# Substitutions in a minibinder against a BON domain-containing protein

Our target is a BON domain-containing protein from Alteromonadales.

Target sequence: MEKYMKTDSQLRDDVLSELRWRPNIDAAHIGVTAKDGVITLTGQVAHFTQRSAAVSAAESVLGVSAIANEIEVEILGLHKRNDSDIAAAAANALLWSFEVPHDKITVIVKQGKVTLDGSVDWQYQKNAAERSVENLMGVTGVTNAITIKPSVKWVDIKSKIEDAFKRNADIEPRRITVRTNHDAVTLSGSVASVGERTQALRATWAAPGVRSVINNLTIVP

Starting binder: MKEFLEELLKEPEWTVEDIRIFMKVAVHEYGDDPKLQEILEEGKNLPLDEAEKKLRDWGEEKLKEEQ

Folding the sequences together gives this model.
Amino acid sequence: MEKYMKTDSQLRDDVLSELRWRPNIDAAHIGVTAKDGVITLTGQVAHFTQRSAAVSAAESVLGVSAIANEIEVEILGLHKRNDSDIAAAAANALLWSFEVPHDKITVIVKQGKVTLDGSVDWQYQKNAAERSVENLMGVTGVTNAITIKPSVKWVDIKSKIEDAFKRNADIEPRRITVRTNHDAVTLSGSVASVGERTQALRATWAAPGVRSVINNLTIVP
Amino acid sequence: MKEFLEELLKEPEWTVEDIRIFMKVAVHEYGDDPKLQEILEEGKNLPLDEAEKKLRDWGEEKLKEEQ
Repeated sequence: MEKYMKTDSQLRDDVLSELRWRPNIDAAHIGVTAKDGVITLTGQVAHFTQRSAAVSAAESVLGVSAIANEIEVEILGLHKRNDSDIAAAAANALLWSFEVPHDKITVIVKQGKVTLDGSVDWQYQKNAAERSVENLMGVTGVTNAITIKPSVKWVDIKSKIEDAFKRNADIEPRRITVRTNHDAVTLSGSVASVGERTQALRATWAAPGVRSVINNLTIVP
Repeated sequence: MKEFLEELLKEPEWTVEDIRIFMKVAVHEYGDDPKLQEILEEGKNLPLDEAEKKLRDWGEEKLKEEQ
């Protein structure tokens, strides 16, 4: 019986030739390596059936003992996303999540895994950031490396709200009393109109760290 | 907070910040509402103008129910 064995180079070339021969395979983006009768197929094909056909073609070559199929199917415009597209979607999702200080969070994507890095003031912000990205198309995992570094105190929230009132020409800040307790704000006093009240509430809800507002404002024209 | 949401709904267009404020208040007041939770989850994959429309439609229906 024959004891002839193909070299790794010869086996690889034979597999490449078979792939190029098959009319149902676009071999232009398929890579082949061979080692001791083991064929590794890499690269991309446009359709699921081409991946199966590539395995069948490689199996048909004399001297192939095993196949490692690492071909990826790239389905156009459906569920496939590259890391750049996932990163863009994650950044948009963080912007959409109102609880998250999106400008303090860095998104890193590698092979469909999203890593969130940066710092936030509170645990709920860290949790919200993770929830915002975990169900995005193409995400295979999430690592939440965000650290919690509290930088805002209840006194600071009051000052920030009062400063926001002073910057707004539609608000008379002297008639409004701001009281804070942790992340809760109470507005008391009077405003001249519904419009002034709306502006005061808008400024208050926009303040970093505010999670609830009690509106005790009265309208006194 | 119902009156504040009503005033926001009168604005013909919202900025990104208006959208974020509306969501924050809506979650605070009506966080148990399953329709709101569905909109918030779907909105992550929507253009902002479409997300705004869904939030407005929800807000108008929700606030009318509480008259």

However plausible they look, the structures and binding effects that follow are computed, not measured.

## The loop at binder position 46

We begin with p.Leu46Ile in the binder, and the design ranks about the same. Leucine only grazes the target's Asn92, and isoleucine does likewise. With so little contact, moving a branch in the side chain probably has little to act on. The starting design remains the running best.

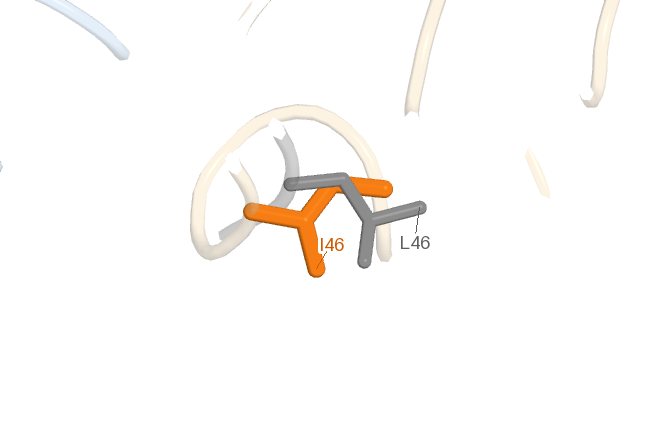
Close-up of p.Leu46Ile, with the old side chain in gray and the new in orange; target residues are blue in these views, but here none is near enough to be drawn. In every panel, a dashed line is a polar contact in that particular model; some don't hold up in repeat predictions, and the text doesn't count them.

## The binder's N-terminal end

Step 2 is p.Phe4Asp, which is predicted to destabilize the complex severely. Phe4, in the binder's first helix, lies against the target's Thr198, Leu201, Arg202 and Trp205. With aspartate, the model cannot place the binder reliably. A nearby arginine might seem to invite an acid, but a short, charged group is probably a poor cover for this largely nonpolar patch. We keep Phe4.

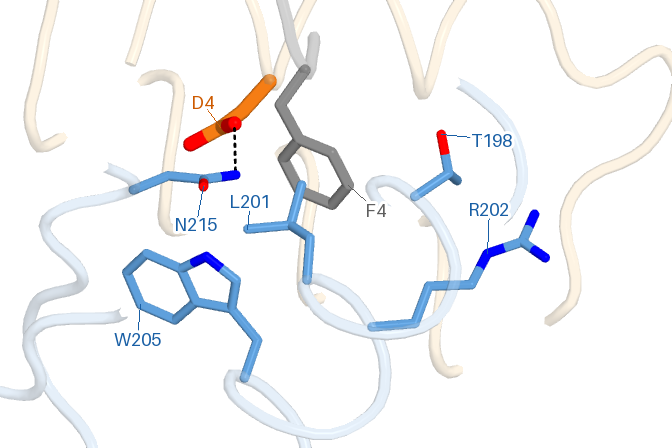
The p.Phe4Asp substitution, with target residues Thr198, Leu201, Arg202, Trp205 and Asn215.

At the same position we try p.Phe4Ile, and predicted affinity is lower. Again the binding mode is uncertain. Isoleucine restores nonpolar character, which may explain the milder loss, but it lacks the reach and flat face of a ring. Phenylalanine stays.

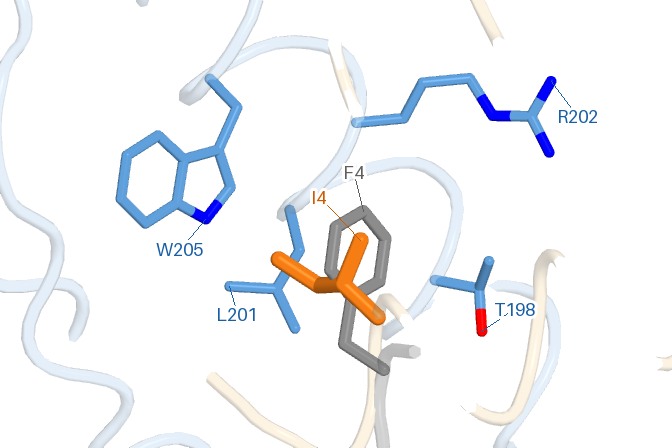
The p.Phe4Ile variant laid onto the earlier design's pose, beside target residues Thr198, Leu201, Arg202 and Trp205.

Step 4, p.Met1Tyr, underperforms in silico. The binder's first residue sits in a loop, resting on the target's Trp205 and Val213, and tyrosine leaves us without a trustworthy arrangement. Perhaps a flexible chain settles between those residues more easily than a rigid ring does. Met1 is retained.

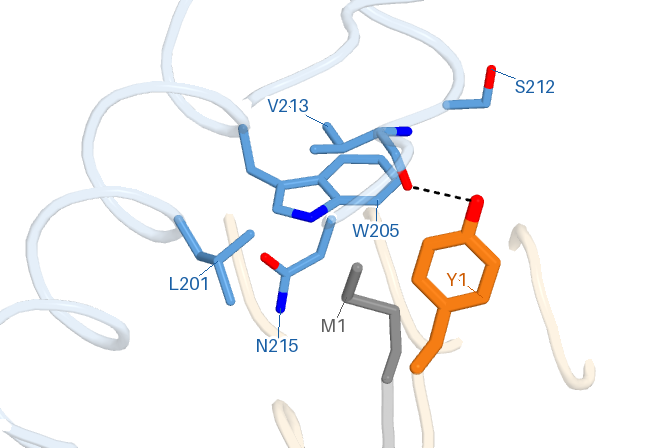
The p.Met1Tyr substitution, near target residues Leu201, Trp205, Ser212, Val213 and Asn215.

Next comes p.Phe4Met, and the binder is less likely to bind, by the model. Phenylalanine's packing along the target helix gives way to an uncertain placement. Both branched and flexible nonpolar replacements have now fallen short, suggesting that the ring's shape matters as well as its hydrophobicity. The running best is unchanged.

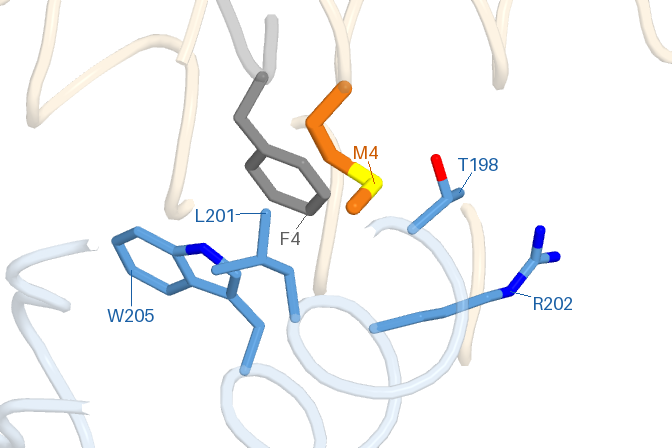
The p.Phe4Met substitution, facing target residues Thr198, Leu201, Arg202 and Trp205.

## Along the target's Leu95, Trp96 and Trp205

With p.Val16Ile in step 6, predicted affinity is essentially unchanged. Valine, in the binder's second helix, hardly reaches the target's Leu95, whereas the larger isoleucine settles against it. The backbone of binder Lys44 also gains a hydrogen bond to target Asn92. Added contacts, then, need not improve a design, and we leave this substitution behind.

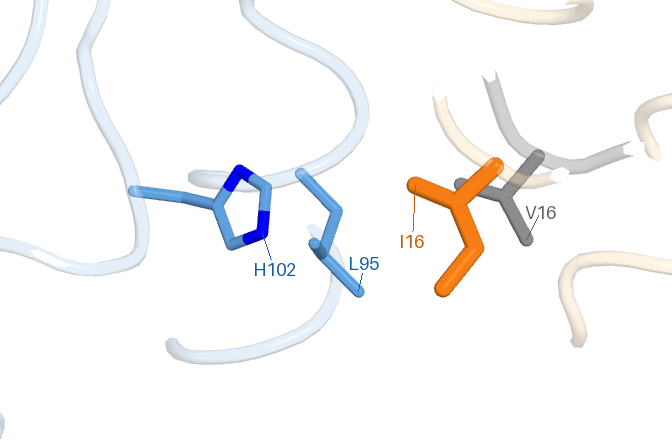
The p.Val16Ile substitution, with target residues Leu95 and His102.

Step 7 brings p.Leu55Met, which performs much like the running best in silico. From the binder's fourth helix, either side chain leans on the target's Trp96, and binder Lys44 picks up a contact with target Ala93. These similarly sized nonpolar residues seem to do the same job. We stay with leucine.

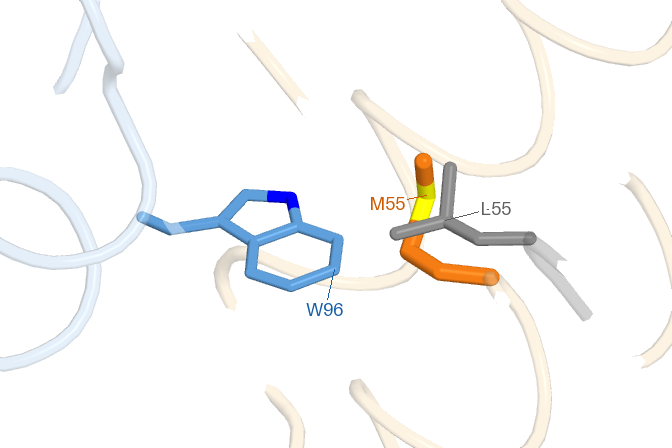
The p.Leu55Met substitution beside the target's Trp96.

Now take p.Val25Met, which ranks worse. Val25, in the second helix, lies against the target's Trp205, and with methionine the model finds no dependable fit. The exchange passed unnoticed for a leucine in the previous step, but replacing a compact valine may put too long a chain into a snug space. Val25 stays.

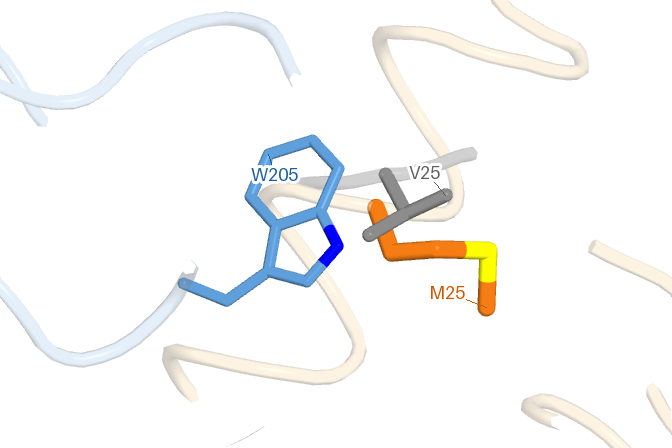
The p.Val25Met substitution beside the target's Trp205.

## The binder's third and fourth helices

Step 9, p.Asn45His, is predicted to leave the stability of the complex about where it was. Asparagine, at the end of the third helix, brushes the target's Leu136. Histidine brushes both that residue and Asn92. The position appears too peripheral for this polar swap to matter, and we still carry the starting design.

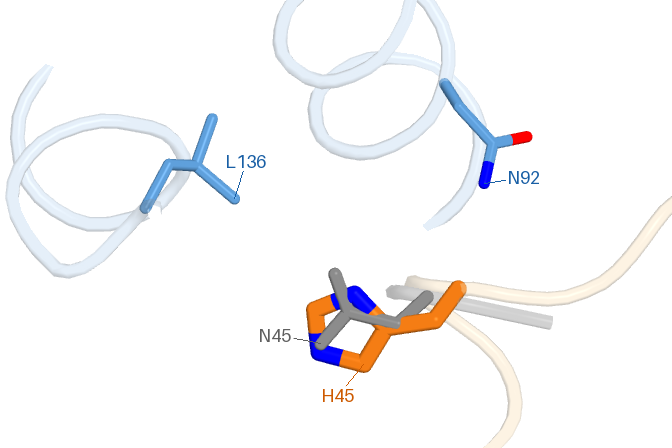
The p.Asn45His substitution, with target residues Asn92 and Leu136.

Step 10 is p.Ala51Gly, and it is predicted to stabilize the complex. Alanine, in the fourth helix, presses on the target's Trp96, while glycine scarcely meets it. The hydrogen bond from the backbone of binder Lys44 to target Asn92 appears again, though it brought no gain in step 6.

Glycine usually costs a helix some stability, so why would it help? One inference is that removing the methyl group gives the bulky tryptophan room to settle. This design becomes the running best.

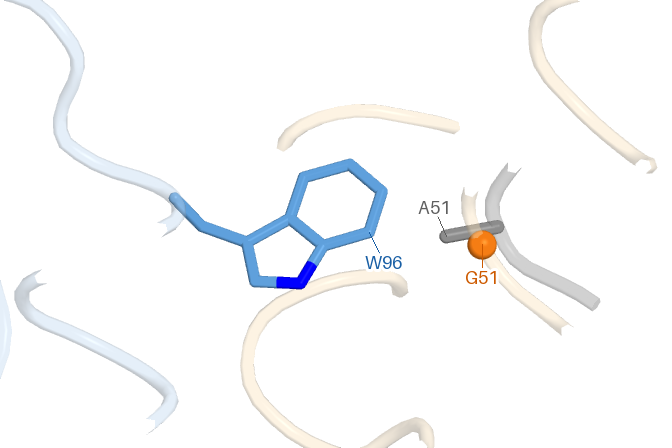
The p.Ala51Gly substitution beside the target's Trp96.

## Around the target's Trp96 and Phe98

On that background we make p.Met23Tyr, and predicted affinity is far lower. Met23 extends from the second helix to the target's Trp96 and Phe98. With tyrosine, no reliable complex emerges. Although aromatic neighbors might seem to welcome another ring, there may simply be no room for one. The substitution is dropped.

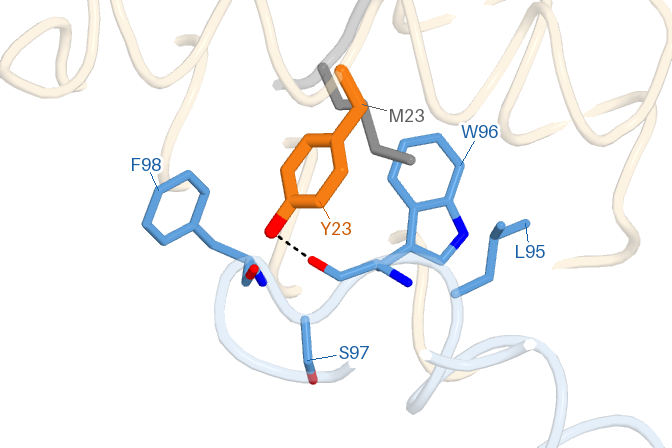
The p.Met23Tyr substitution, with target residues Leu95, Trp96, Ser97 and Phe98.

Step 12, p.Arg20Met, underperforms by a wide margin in silico. Arg20, also in the second helix, hydrogen-bonds to the target backbone at Leu94, Leu95, Ser97, Phe98 and Val100, and rests against Phe98 and His102. Methionine keeps only the His102 contact.

Elsewhere, binder Met23 loses target Phe98, and hydrogen bonds vanish between binder Lys24 and target Val210 and between binder Gly43 and target Trp96. New packing by binder Val16 and Glu17, on target Leu95 and Ala206 respectively, does not make up for it. Arginine's guanidinium group suits the exposed carbonyls where a helix turns into a loop, and methionine has no side-chain donor to offer them. Arg20 is probably an anchor, and we keep it.

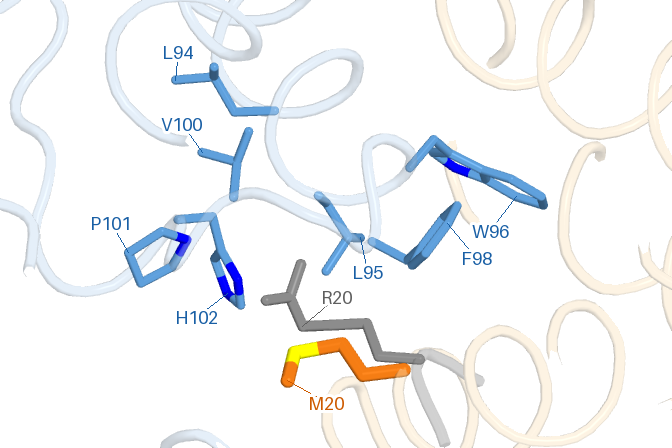
The p.Arg20Met substitution, with target residues Leu94, Leu95, Trp96, Phe98, Val100, Pro101 and His102.

Then comes p.Gly51Val, which makes the design much less likely to bind, by the model. Glycine sits just at the edge of the target's Trp96, and with valine the binder's position becomes uncertain. If even alanine crowds that ring, a branched side chain should crowd it more. Gly51 remains.

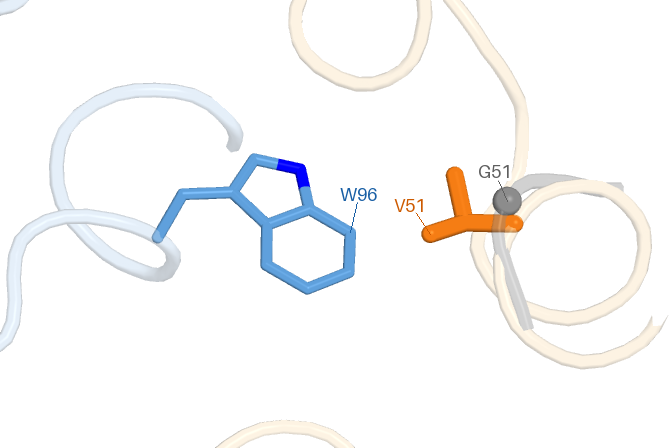
The p.Gly51Val substitution beside the target's Trp96.

## Between the target's Trp205 and Ser212

In step 14, p.His28Phe outperforms the running best in silico. Both rings, projecting from the second helix, lie against the target's Trp205 and Ser212. Since the partners are unchanged, the gain presumably lies in the quality of the contact: phenylalanine offers the tryptophan a larger nonpolar face and has no ring nitrogens to strip of water. We carry Phe28 forward with Gly51.

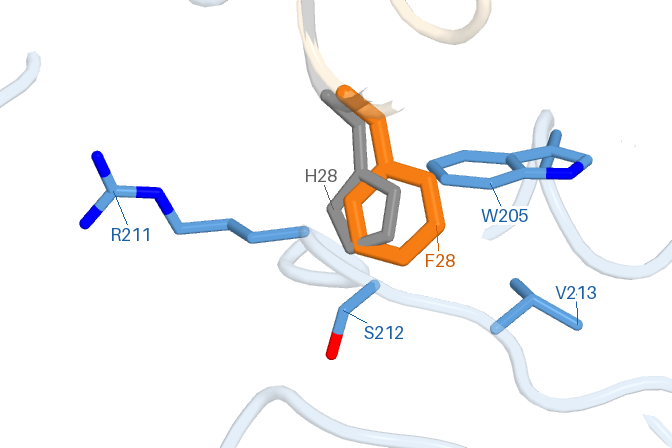
The p.His28Phe substitution, with target residues Trp205, Arg211, Ser212 and Val213.

## The target's Trp96 and Arg202

Step 15 is p.Gly51Pro, and it ranks far worse. Proline makes firm contact with the target's Trp96, where glycine made almost none. Binder Ile39 also reaches Trp96, and binder Arg20 gains a hydrogen bond to target His102. These gains do not explain the loss. Proline may strain the helix, but crowding of Trp96 is the inference that fits alanine, valine and proline together. Glycine is kept.

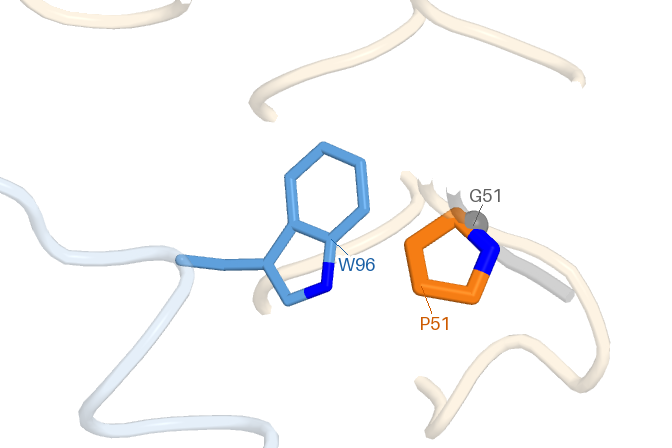
The p.Gly51Pro substitution beside the target's Trp96.

For p.Glu11Tyr, step 16, predicted affinity holds roughly level. Glu11, in the loop after the first helix, forms a salt bridge with the target's Arg202. Tyrosine gives that up and only skims target Thr198 and Gln199. Meanwhile, binder Ile19 and Ile39 come against target Trp96, and binder Lys44 against target Ser132. Either the salt bridge contributes little or the new packing offsets its loss. The running best keeps glutamate.

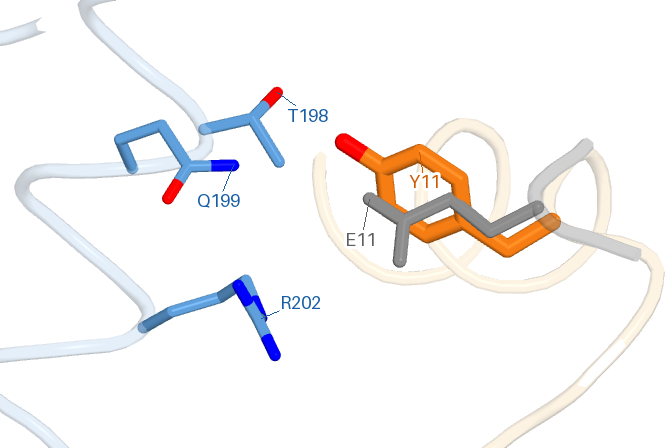
The p.Glu11Tyr substitution, with target residues Thr198, Gln199 and Arg202.

Step 17, p.Met23Gln, is predicted to stabilize the complex greatly. Methionine offers the target's Trp96 and Phe98 only packing. Glutamine still lies against Phe98, and it also hydrogen-bonds to the backbone of Trp96. Around it, binder Val16 meets target Leu95 and binder Ile19 and Lys44 meet Trp96, while binder Arg20 lets go of target His102.

Glutamine is about as slender as methionine, but ends in an amide. The likely lesson is that this site has room for a narrow chain, unlike tyrosine's ring, and rewards one that can pair with the target backbone. This becomes the running best.

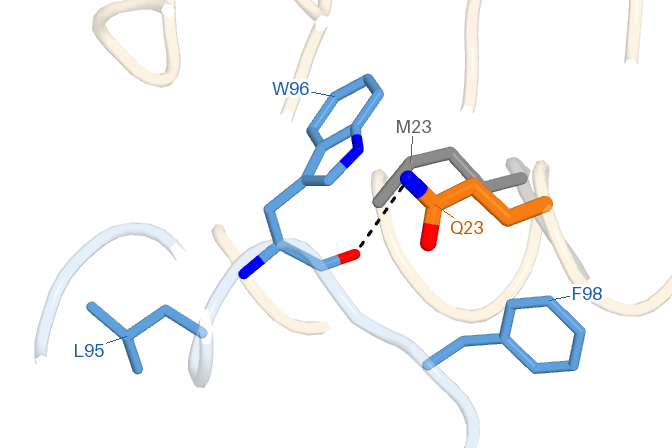
The p.Met23Gln substitution, with target residues Leu95, Trp96 and Phe98.

## What this target wants from a binder

The best design overall carries p.Met23Gln/p.His28Phe/p.Ala51Gly. It ranks far better than the starting binder, and the model is confident of its interface.

Final binder: MKEFLEELLKEPEWTVEDIRIFQKVAVFEYGDDPKLQEILEEGKNLPLDEGEKKLRDWGEEKLKEEQ

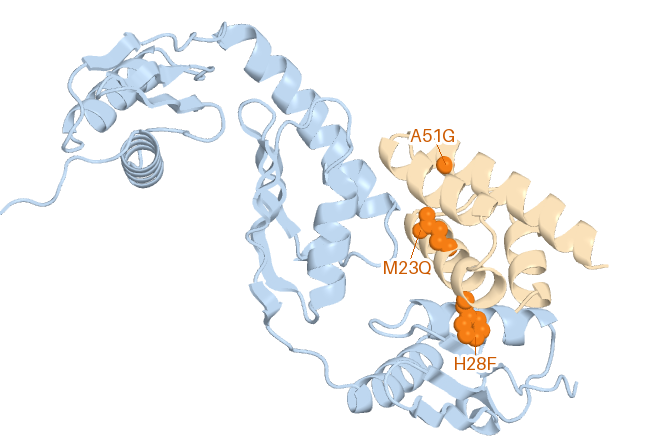
The whole final complex, with the target in pale blue, the binder in pale orange and the side chains that differ from the start as orange spheres.

The predictions favor a binder whose second helix bridges two aromatic patches on the target. At the Trp96 and Phe98 patch, they favor hydrogen bonds to the target backbone, from arginine at binder position 20 and glutamine at 23. They also favor glycine at 51, apparently to leave room for Trp96, with leucine or methionine alongside at 55.

At the target's Trp205 patch, they favor well-fitted nonpolar side chains on the binder: phenylalanine at 4 and 28, compact valine at 25 and flexible methionine at 1. Binder Lys24 touches both patches, and binder Glu3 and Asp18 pair with target Arg197 and Arg202, though none of these was varied. The swaps tried at binder positions 11, 16, 45 and 46 make little predicted difference.

The predictions argue against giving up the ring at binder position 4, above all for an acid, and against removing the hydrogen-bond donors at 20. They also argue against extra bulk at 1, 23, 25 or 51, even where it adds a contact.